# Reading a Strand-Rich Surface: A Minibinder Against a *Photorhabdus* Protein

Only one residue of this binding site lies in a helix, and it is a proline. Nearly everything around it is strand: threonines, small residues and a scatter of greasy side chains. What should a binder lay against such a surface?

The target is a protein, or perhaps one domain of it, from the bacterium *Photorhabdus luminescens* subsp. *laumondii* TTO1. Every structure and every ranking described here is the output of a computer model, and none of it has been measured.

Target sequence: MQLSGIYGCSTRIQFSYMDSDGEKYLSNKGNDINLGATKTTDPGDLGVPDGAMIFMHVSVVWGNDNEARQTFLYKKGSQSTASYVISGTTLNNNLGLIDVA

Starting binder, a minibinder of 91 residues: QRFELFSGGLDPDYLPADGPDGERARARNAEALSRFFHDLRAAFAQRFLERNPNPEAAAEYIRSLDQAMERHRADMRRVAREYGLDRLLAQ

In silico complex, binder last:
Amino acid sequence: MQLSGIYGCSTRIQFSYMDSDGEKYLSNKGNDINLGATKTTDPGDLGVPDGAMIFMHVSVVWGNDNEARQTFLYKKGSQSTASYVISGTTLNNNLGLIDVA
Amino acid sequence: QRFELFSGGLDPDYLPADGPDGERARARNAEALSRFFHDLRAAFAQRFLERNPNPEAAAEYIRSLDQAMERHRADMRRVAREYGLDRLLAQ
């Protein structure tokens, strides 16, 4: 079902991460995630180094970005998946961690 | 290690807030969001059962999932109220 009141505002996965010196960086952007879609991203594909402390960051086109509060230590090759939902409006959205498997 | 983002559909803040057009847009958004969360719950429950067919473990997982999803929806409503935008989201 496509609703005219839900525009295809795009989001992109990024990661905020810190190196061993505590300097904070923002990774490359992932591909667009349109209305109702899902993307899975390996932080290494966006330039995050192995062992970095990371936070999910969501770039919101035409709106305010959001960043999760949960911290992960990025481990390259791990099969673990952390799953998030973003919902709300482009200017006032909520980003939440739903599952870690 | 992978990170997965489900987009629940972000409404533009510029939708009409008042009048019948705004009410219809908000109703459509609420229905779409409700369906989105329903489908998301079903998908995660199915993923869990595929890994762990034990029905007791599945029931416990589903309860935990429902709590996480309700926390997300409650936070979304709190943020919307905080910014005076609660009529753009399901009440």

The proline is Pro43 of the target. In the starting model the binder's Phe3 rests against it, along with the target's Phe15, Ile54, Met56, Phe72, Ala82 and Tyr84. Phe3 belongs to the binder's first strand, residues 2 to 9, which pairs backbone to backbone with target strands on both sides. Behind that strand, helices 1 and 2 reach toward the target's Ser87, Asn94, Ile98 and Asp99. Each trial below changes the best design so far.

## p.Ala68Lys, p.Met76Val and p.Val79His

Can three changes along helix 2 improve its grip? Ala68 only grazes the target's Ile98, Met76 lies against Ser87 and Gly88, and Val79 rests on Asn92. The trial introduces p.Ala68Lys, p.Met76Val and p.Val79His together.

The result ranks about the same, so the starting design remains the best so far. Lys68 now hydrogen-bonds to the backbone of Ile98, Val76 touches Gly88 and Asn94, and the backbone of His79 bonds to Asn92. The likely reading is that contacts are exchanged at this edge with little net effect, though the trial cannot separate the three.

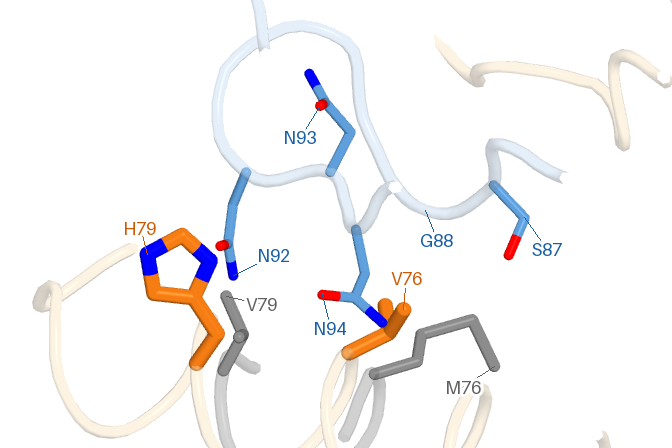
Close-up of p.Met76Val and p.Val79His, with the old side chains in gray, the new ones in orange, and the target's Ser87, Gly88, Asn92, Asn93 and Asn94 in blue. In every panel, a dashed line is a polar contact in that particular model; the text follows the consensus of the predictions, so the two can differ.

## p.Leu5Lys

What happens if the middle of the strand carries a charge? Leu5 sits among the target's Ile13, Ile33, Val58, Tyr84, Val85 and Ile86, while its backbone pairs with Lys39. The mutation is p.Leu5Lys.

This design ranks far worse and is set aside. The model no longer settles on a pose it trusts, so there are no new contacts to read. A plausible cause is that a charged lysine is poorly suited to surroundings this greasy.

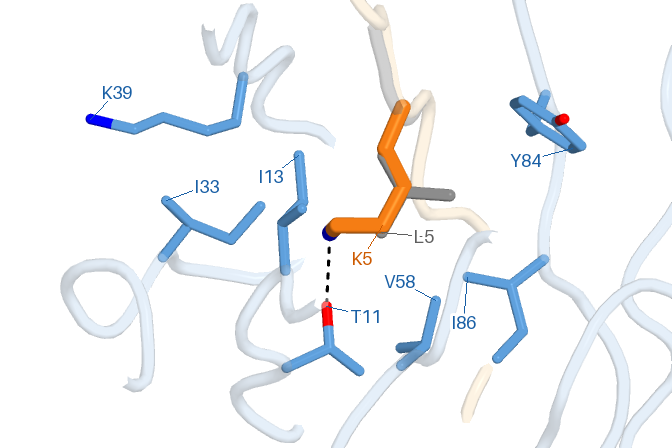
Close-up of p.Leu5Lys beside the target's Thr11, Ile13, Ile33, Lys39, Val58, Tyr84 and Ile86.

## p.Glu4Asp

Does one carbon matter if the charge stays the same? On the same strand, Glu4 touches Thr38 and Ser83 of the target, hydrogen-bonds to Ser83, and pairs through its backbone with Ala82 and Tyr84. The mutation p.Glu4Asp keeps the acid but shortens its arm.

It ranks worse, and Glu4 stays. Here too the model offers no dependable pose. Perhaps the shorter side chain has trouble reaching Ser83, but without a trusted structure that is only a guess.

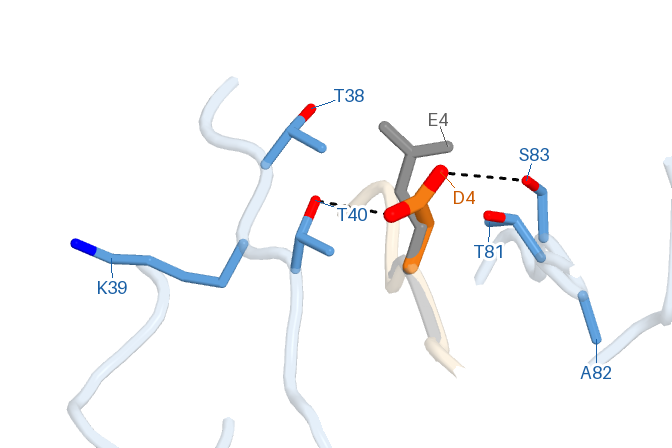
Close-up of p.Glu4Asp beside the target's Thr38, Lys39, Thr40, Thr81, Ala82 and Ser83.

## p.Leu5Ile, p.Ser7Phe and p.Leu10Ser

Suppose position 5 stays greasy while its neighbors change character. Leu5 fills the pocket already described, Ser7 pairs through its backbone with the target's Gly36 and Ala37, and Leu10, in the loop after the strand, lies on Ser87 and Gly88. The mutations are p.Leu5Ile, p.Ser7Phe and p.Leu10Ser.

Together they rank far worse, and none is carried forward. The predicted placement is again unreliable, so the contacts cannot say which change does the damage. Swapping a small polar serine for a bulky phenylalanine is one suspect among three.

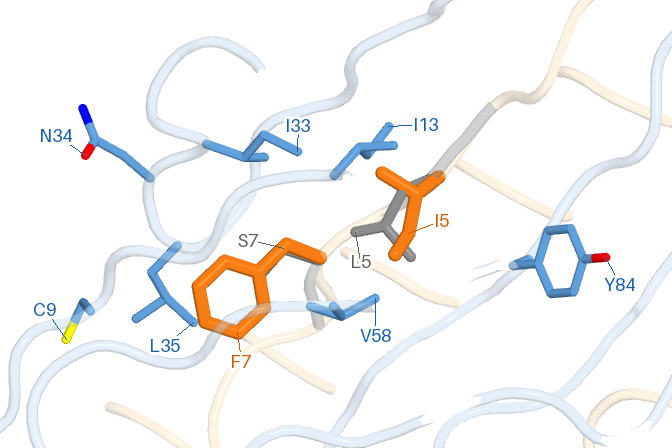
Close-up of p.Leu5Ile and p.Ser7Phe beside the target's Cys9, Ile13, Ile33, Asn34, Leu35, Val58 and Tyr84.

## p.Gly8Ile

What can a side chain add where there is none? Gly8, near the end of the strand, meets the target only through backbone pairing with Ile86. The mutation is p.Gly8Ile.

The new design ranks better and becomes the best so far. Ile8 keeps the pairing with Ile86, adds one with Gly88, and rests its side chain on Ser87. Nearby, the binder's Gly9 pairs with the target's Tyr7, while Leu40 and Phe44 reach Ile98. Some contacts disappear, including a hydrogen bond from His72 to Asn94. The gain probably comes from greasy surface where glycine offers none.

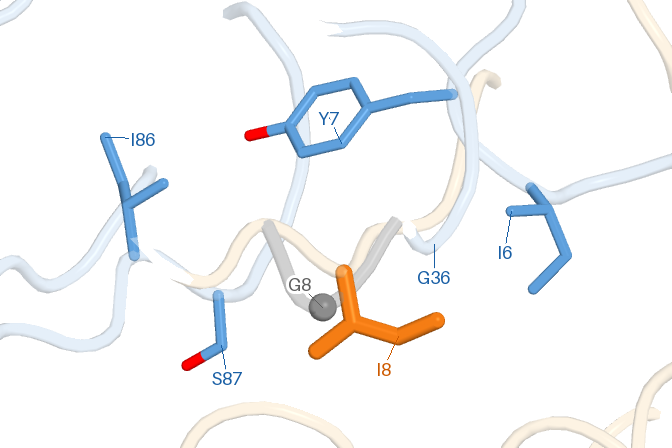
Close-up of p.Gly8Ile beside the target's Ile6, Tyr7, Gly36, Ile86 and Ser87.

## p.Asn29Tyr

Should helix 1 meet the target with a small polar group or a large aromatic one? Asn29 hydrogen-bonds to the backbone of the target's Ser4 and touches Ser4 and Ile6. The mutation is p.Asn29Tyr.

By a large margin, the tyrosine version ranks better, and it takes over as the best design so far. Tyr29 leaves Ser4 and lies against Leu35 instead. At the strand's end, Gly9 now pairs with the target's Cys9 and Leu10 with Thr90, although a salt bridge from Arg51 to Asp99 is lost. The broad aromatic ring probably covers the greasy leucine better than asparagine could.

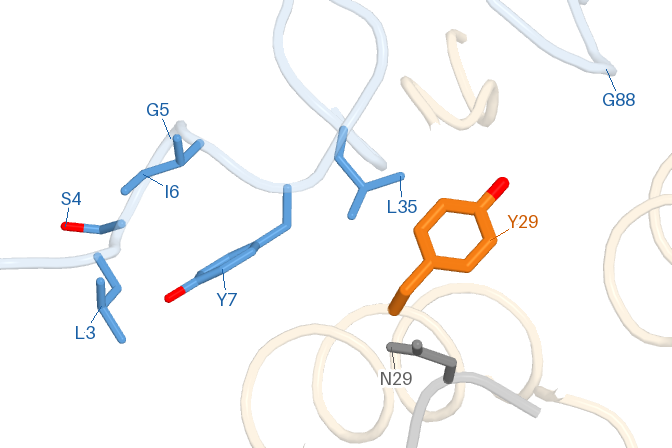
Close-up of p.Asn29Tyr beside the target's Leu3, Ser4, Gly5, Ile6, Tyr7, Leu35 and Gly88.

## p.Arg51Phe

Is a residue at the margin free to change? Arg51, on helix 1, now does little more than brush the target's Ala101. The mutation p.Arg51Phe trades its positive charge for an aromatic ring.

The answer is a design that ranks far worse, so Arg51 is kept. The model loses confidence in where the binder sits. So slight a contact does not explain so large a drop, and the cause stays open.

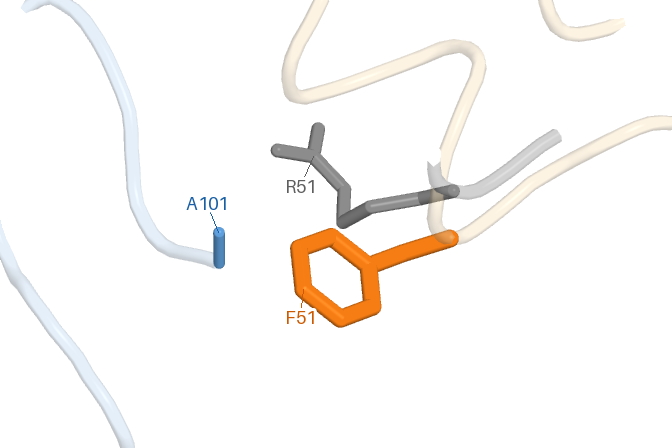
Close-up of p.Arg51Phe beside the target's Ala101.

## p.Asp75Asn

Can an amide stand in for an acid of nearly the same size? Asp75, on helix 2, touches the target's Ser87 and Asn94 and hydrogen-bonds to both. The mutation is p.Asp75Asn.

The swap ranks worse, and the aspartate stays. Asn75 still bonds to Ser87, through both its side chain and its backbone, but its contact with Asn94 is gone. Tyr29 also shifts from Leu35 to Ile6. Removing the negative charge may weaken the hold on Asn94.

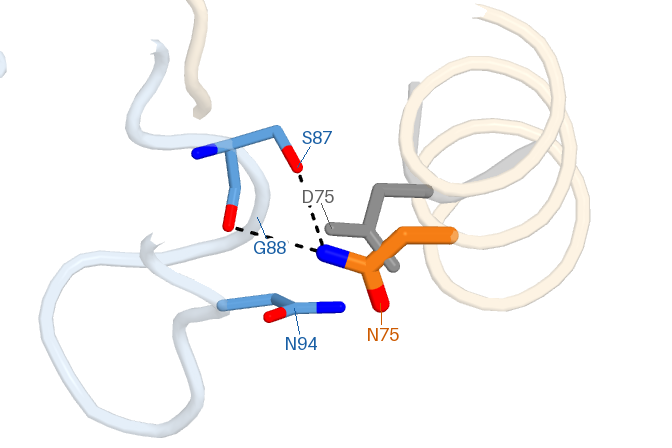
Close-up of p.Asp75Asn beside the target's Ser87, Gly88 and Asn94.

## p.Leu5Ser, p.Ser7Tyr and p.Phe44Ile

What if the greasy and polar positions of the strand trade roles? Leu5 still fills its pocket. Ser7 now hydrogen-bonds to Thr11 and touches Ile33, besides its backbone pairing with Gly36 and Ala37. Phe44, on helix 1, lies against Ser83, Ile98 and Asp99. The mutations are p.Leu5Ser, p.Ser7Tyr and p.Phe44Ile.

This combination ranks far worse and goes no further. Ser5 only skims its neighbors, Tyr7 moves to Leu35, and Ile44 keeps Ile98 and Asp99 but not Ser83. Several backbone pairings vanish as well. A small polar serine probably leaves the pocket poorly filled, but the trial does not isolate that effect.

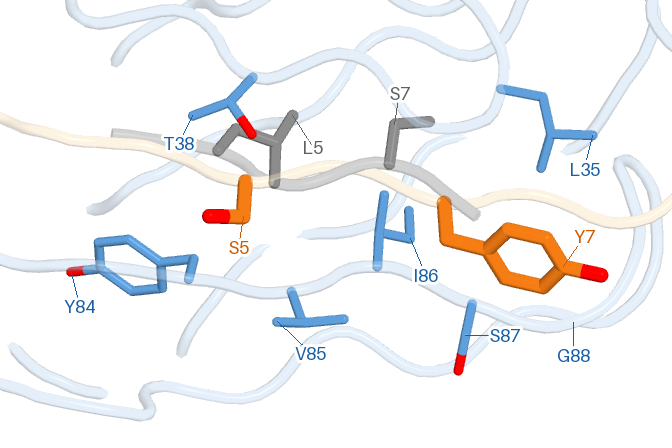
Close-up of p.Leu5Ser and p.Ser7Tyr beside the target's Leu35, Thr38, Tyr84, Val85, Ile86, Ser87 and Gly88.

## p.Phe6His, p.Gly9Asn and p.Phe44Met

Would more polar side chains suit the strand's other positions? Phe6 lies on the target's Thr38 and Val85 and pairs with Tyr84 and Ile86. Gly9 pairs with Cys9, and Phe44 still touches Ser83, Ile98 and Asp99. The mutations are p.Phe6His, p.Gly9Asn and p.Phe44Met.

The trio ranks better, and all three mutations join the best design so far. His6 keeps its backbone pairing and hydrogen-bonds to Thr38. Asn9 touches Cys9 and Thr89 and bonds to the backbone of Gly88. Met44 retains only Asp99. The new polar contacts are a reasonable explanation, but credit belongs to the set.

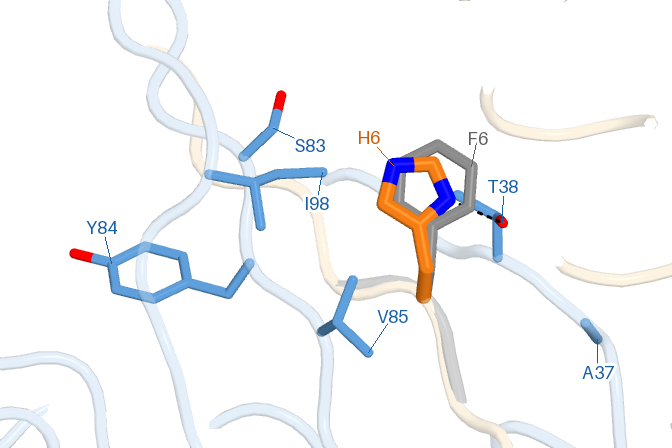
Close-up of p.Phe6His beside the target's Ala37, Thr38, Ser83, Tyr84, Val85 and Ile98.

## p.Arg71Glu

What does reversing a charge do on helix 2? Arg71 hydrogen-bonds to the backbone of the target's Leu95. The mutation is p.Arg71Glu.

The reversal ranks far worse, so Arg71 remains. Glu71 finds no lasting partner on the target, and Ala32 and Leu40 lose their contacts with Leu35 and Ile98. The lost bond to Leu95 is the likeliest cause, since the shorter, oppositely charged side chain does not replace it.

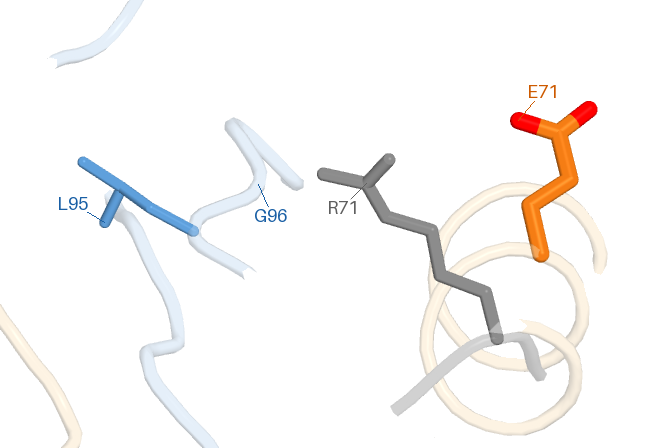
Close-up of p.Arg71Glu beside the target's Leu95 and Gly96.

## p.Met69Leu

Does the shape of a greasy side chain matter at the rim? Met69, also on helix 2, just reaches the target's Ile98. The mutation is p.Met69Leu.

It ranks about the same, and the methionine is retained. Leu69 rests more firmly on Ile98, yet the overall prediction hardly moves. One greasy residue probably does much the same job here as another.

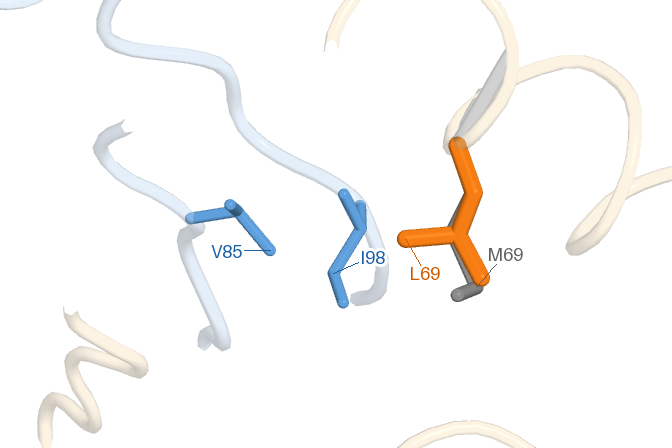
Close-up of p.Met69Leu beside the target's Val85 and Ile98.

## p.Leu10Pro, p.Ala32Val and p.Asp75Asn

Can the loop and both helices change at once? Leu10 now touches Leu35 and pairs through its backbone with Gly88 and Thr90. Ala32, on helix 1, also lies on Leu35, while Asp75 holds Ser87 and Asn94. The mutations are p.Leu10Pro, p.Ala32Val and p.Asp75Asn.

The triple change ranks far worse and is dropped. Pro10 keeps only the pairing with Thr90, Val32 turns to the target's Leu3, and Asn75 merely skims Asn94. All three positions lose established contacts, so the blame cannot be divided from this trial alone.

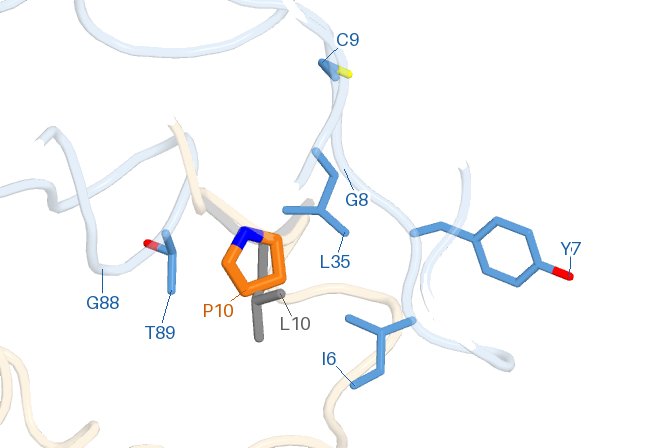
Close-up of p.Leu10Pro beside the target's Ile6, Tyr7, Gly8, Cys9, Leu35, Gly88 and Thr89.

## p.Leu10Pro

What does the proline do by itself? Leu10 has the same partners as before: Leu35 for its side chain, Gly88 and Thr90 for its backbone. The only mutation is p.Leu10Pro.

Even alone it ranks far worse, and Leu10 stays. Pro10 still touches Leu35 and pairs with Thr90, but the pairing with Gly88 is gone. Tyr29 and Ala32 also lose Leu35. Proline's backbone has fewer ways to hydrogen-bond, which probably explains the missing pairing.

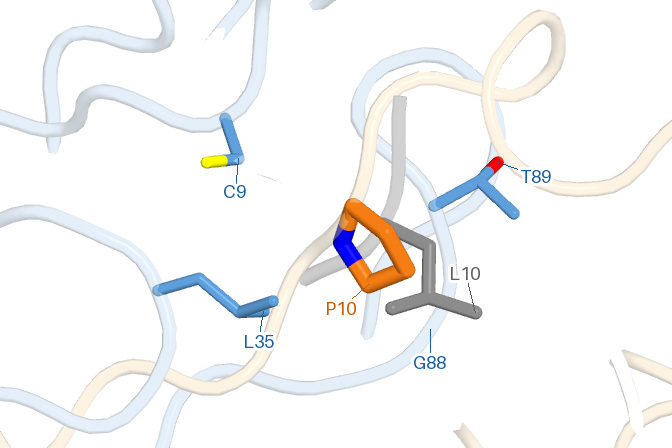
Close-up of p.Leu10Pro, as a single mutation, beside the target's Cys9, Leu35, Gly88 and Thr89.

## p.Ile8Arg, p.Asp11Tyr and p.Asp75Pro

Could a charge, an aromatic ring and a proline find new partners? Ile8 touches Leu35 and Ser87 and pairs with Ile86. Asp11, in the loop, lies against Thr90, and Asp75 keeps its bonds to Ser87 and Asn94. The mutations are p.Ile8Arg, p.Asp11Tyr and p.Asp75Pro.

They rank far worse as a group, leaving the best design so far unchanged. With no trustworthy pose, the contacts cannot say why. A proline within a helix is a likely source of trouble, but the other two changes may contribute.

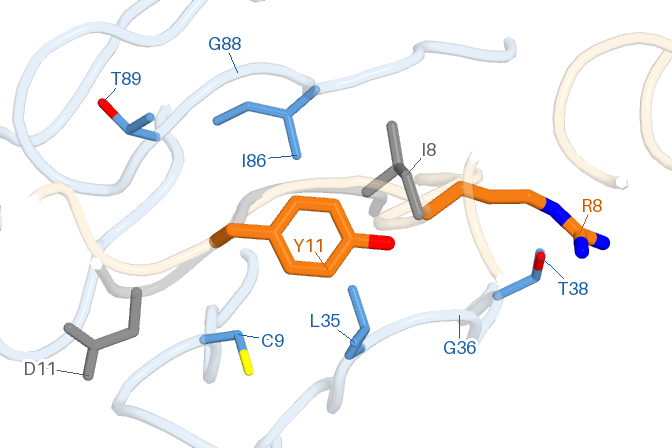
Close-up of p.Asp11Tyr and p.Ile8Arg beside the target's Cys9, Leu35, Gly36, Thr38, Ile86, Gly88 and Thr89.

## p.Ala32Val

Is there room for two more carbons on helix 1? Ala32 lies against the target's Leu35. The mutation is p.Ala32Val, now on its own.

It ranks far worse, and the alanine is kept. Val32 has no lasting contact with the target, and Tyr29 loses Leu35 too. Met44 and His72 pick up contacts with Ile98 and Asn94, without rescuing the prediction. The extra bulk probably crowds a close approach.

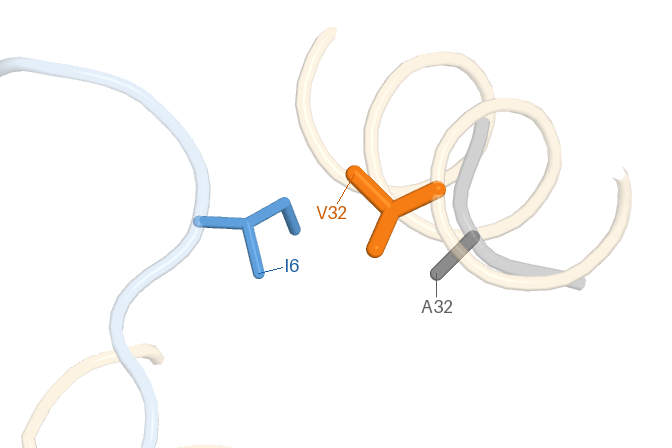
Close-up of p.Ala32Val, with the old binder laid onto the new pose, beside the target's Ile6.

## p.His6Phe, p.Ile8Gly and p.Asn9Gly

What if three strand positions return to their starting residues? His6 hydrogen-bonds to Thr38, Ile8 covers Leu35 and Ser87, and Asn9 touches Cys9 and Thr89 while bonding to the backbone of Gly88. The mutations are p.His6Phe, p.Ile8Gly and p.Asn9Gly.

The reverted strand ranks far worse, so all three current residues stay. Phe6 still touches Thr38 but without the hydrogen bond, Gly8 keeps only its backbone pairing, and Gly9 hardly meets the target. Leu10 gains contacts with Ser87, Gly88 and Thr89. The lost side-chain contacts probably outweigh these, though their shares remain unknown.

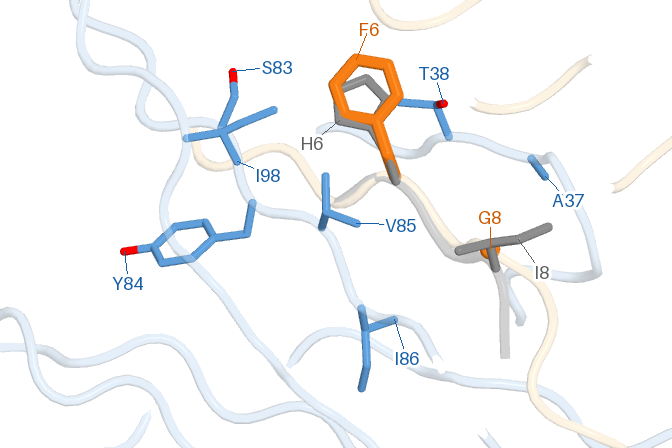
Close-up of p.His6Phe and p.Ile8Gly beside the target's Ala37, Thr38, Ser83, Tyr84, Val85, Ile86 and Ile98.

## The Final Design

The overall best is therefore the design carrying p.Phe6His, p.Gly8Ile, p.Gly9Asn, p.Asn29Tyr and p.Phe44Met. It ranks far better than the start, and the model is confident of its interface.

Final binder: QRFELHSINLDPDYLPADGPDGERARARYAEALSRFFHDLRAAMAQRFLERNPNPEAAAEYIRSLDQAMERHRADMRRVAREYGLDRLLAQ

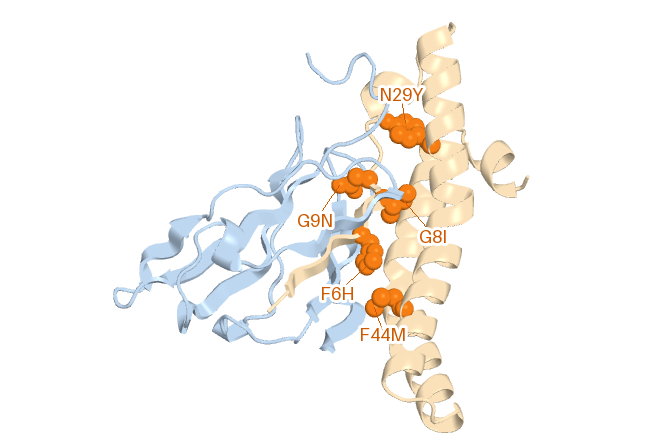
The whole final complex, with the target in pale blue, the binder in pale orange, and the side chains that differ from the start as orange spheres.

## What This Target Wants from a Binder

The predictions favor a strand that pairs with the target along its length while its side chains do different jobs. Phe3 covers the surface around Pro43, although no trial tests it. Position 5 wants a greasy side chain: lysine alone ranks far worse, while isoleucine and serine fail only in company. Glutamate suits position 4 better than aspartate. Position 7 seems to favor a small serine, since both aromatic replacements sit in failing groups, but neither is tested alone.

At the strand's end, isoleucine at position 8 has support from a single mutation. Histidine at 6 and asparagine at 9 are supported only as part of sets. Leu10 should not become proline, which ranks far worse even by itself.

On helix 1, the predictions favor a large aromatic residue at position 29, over the target's Leu35, with a small alanine at 32. Arg51 is best left alone, for reasons the contacts do not reveal. Methionine at 44 comes with a successful set, so its own value is uncertain.

On helix 2, Arg71 should keep its bond to the backbone of Leu95, and Asp75 its acid facing Ser87 and Asn94. Position 69 tolerates either methionine or leucine. What to avoid, then, is a charge in the greasy pocket, a reversed charge at 71, a proline at 10, and added bulk at 32.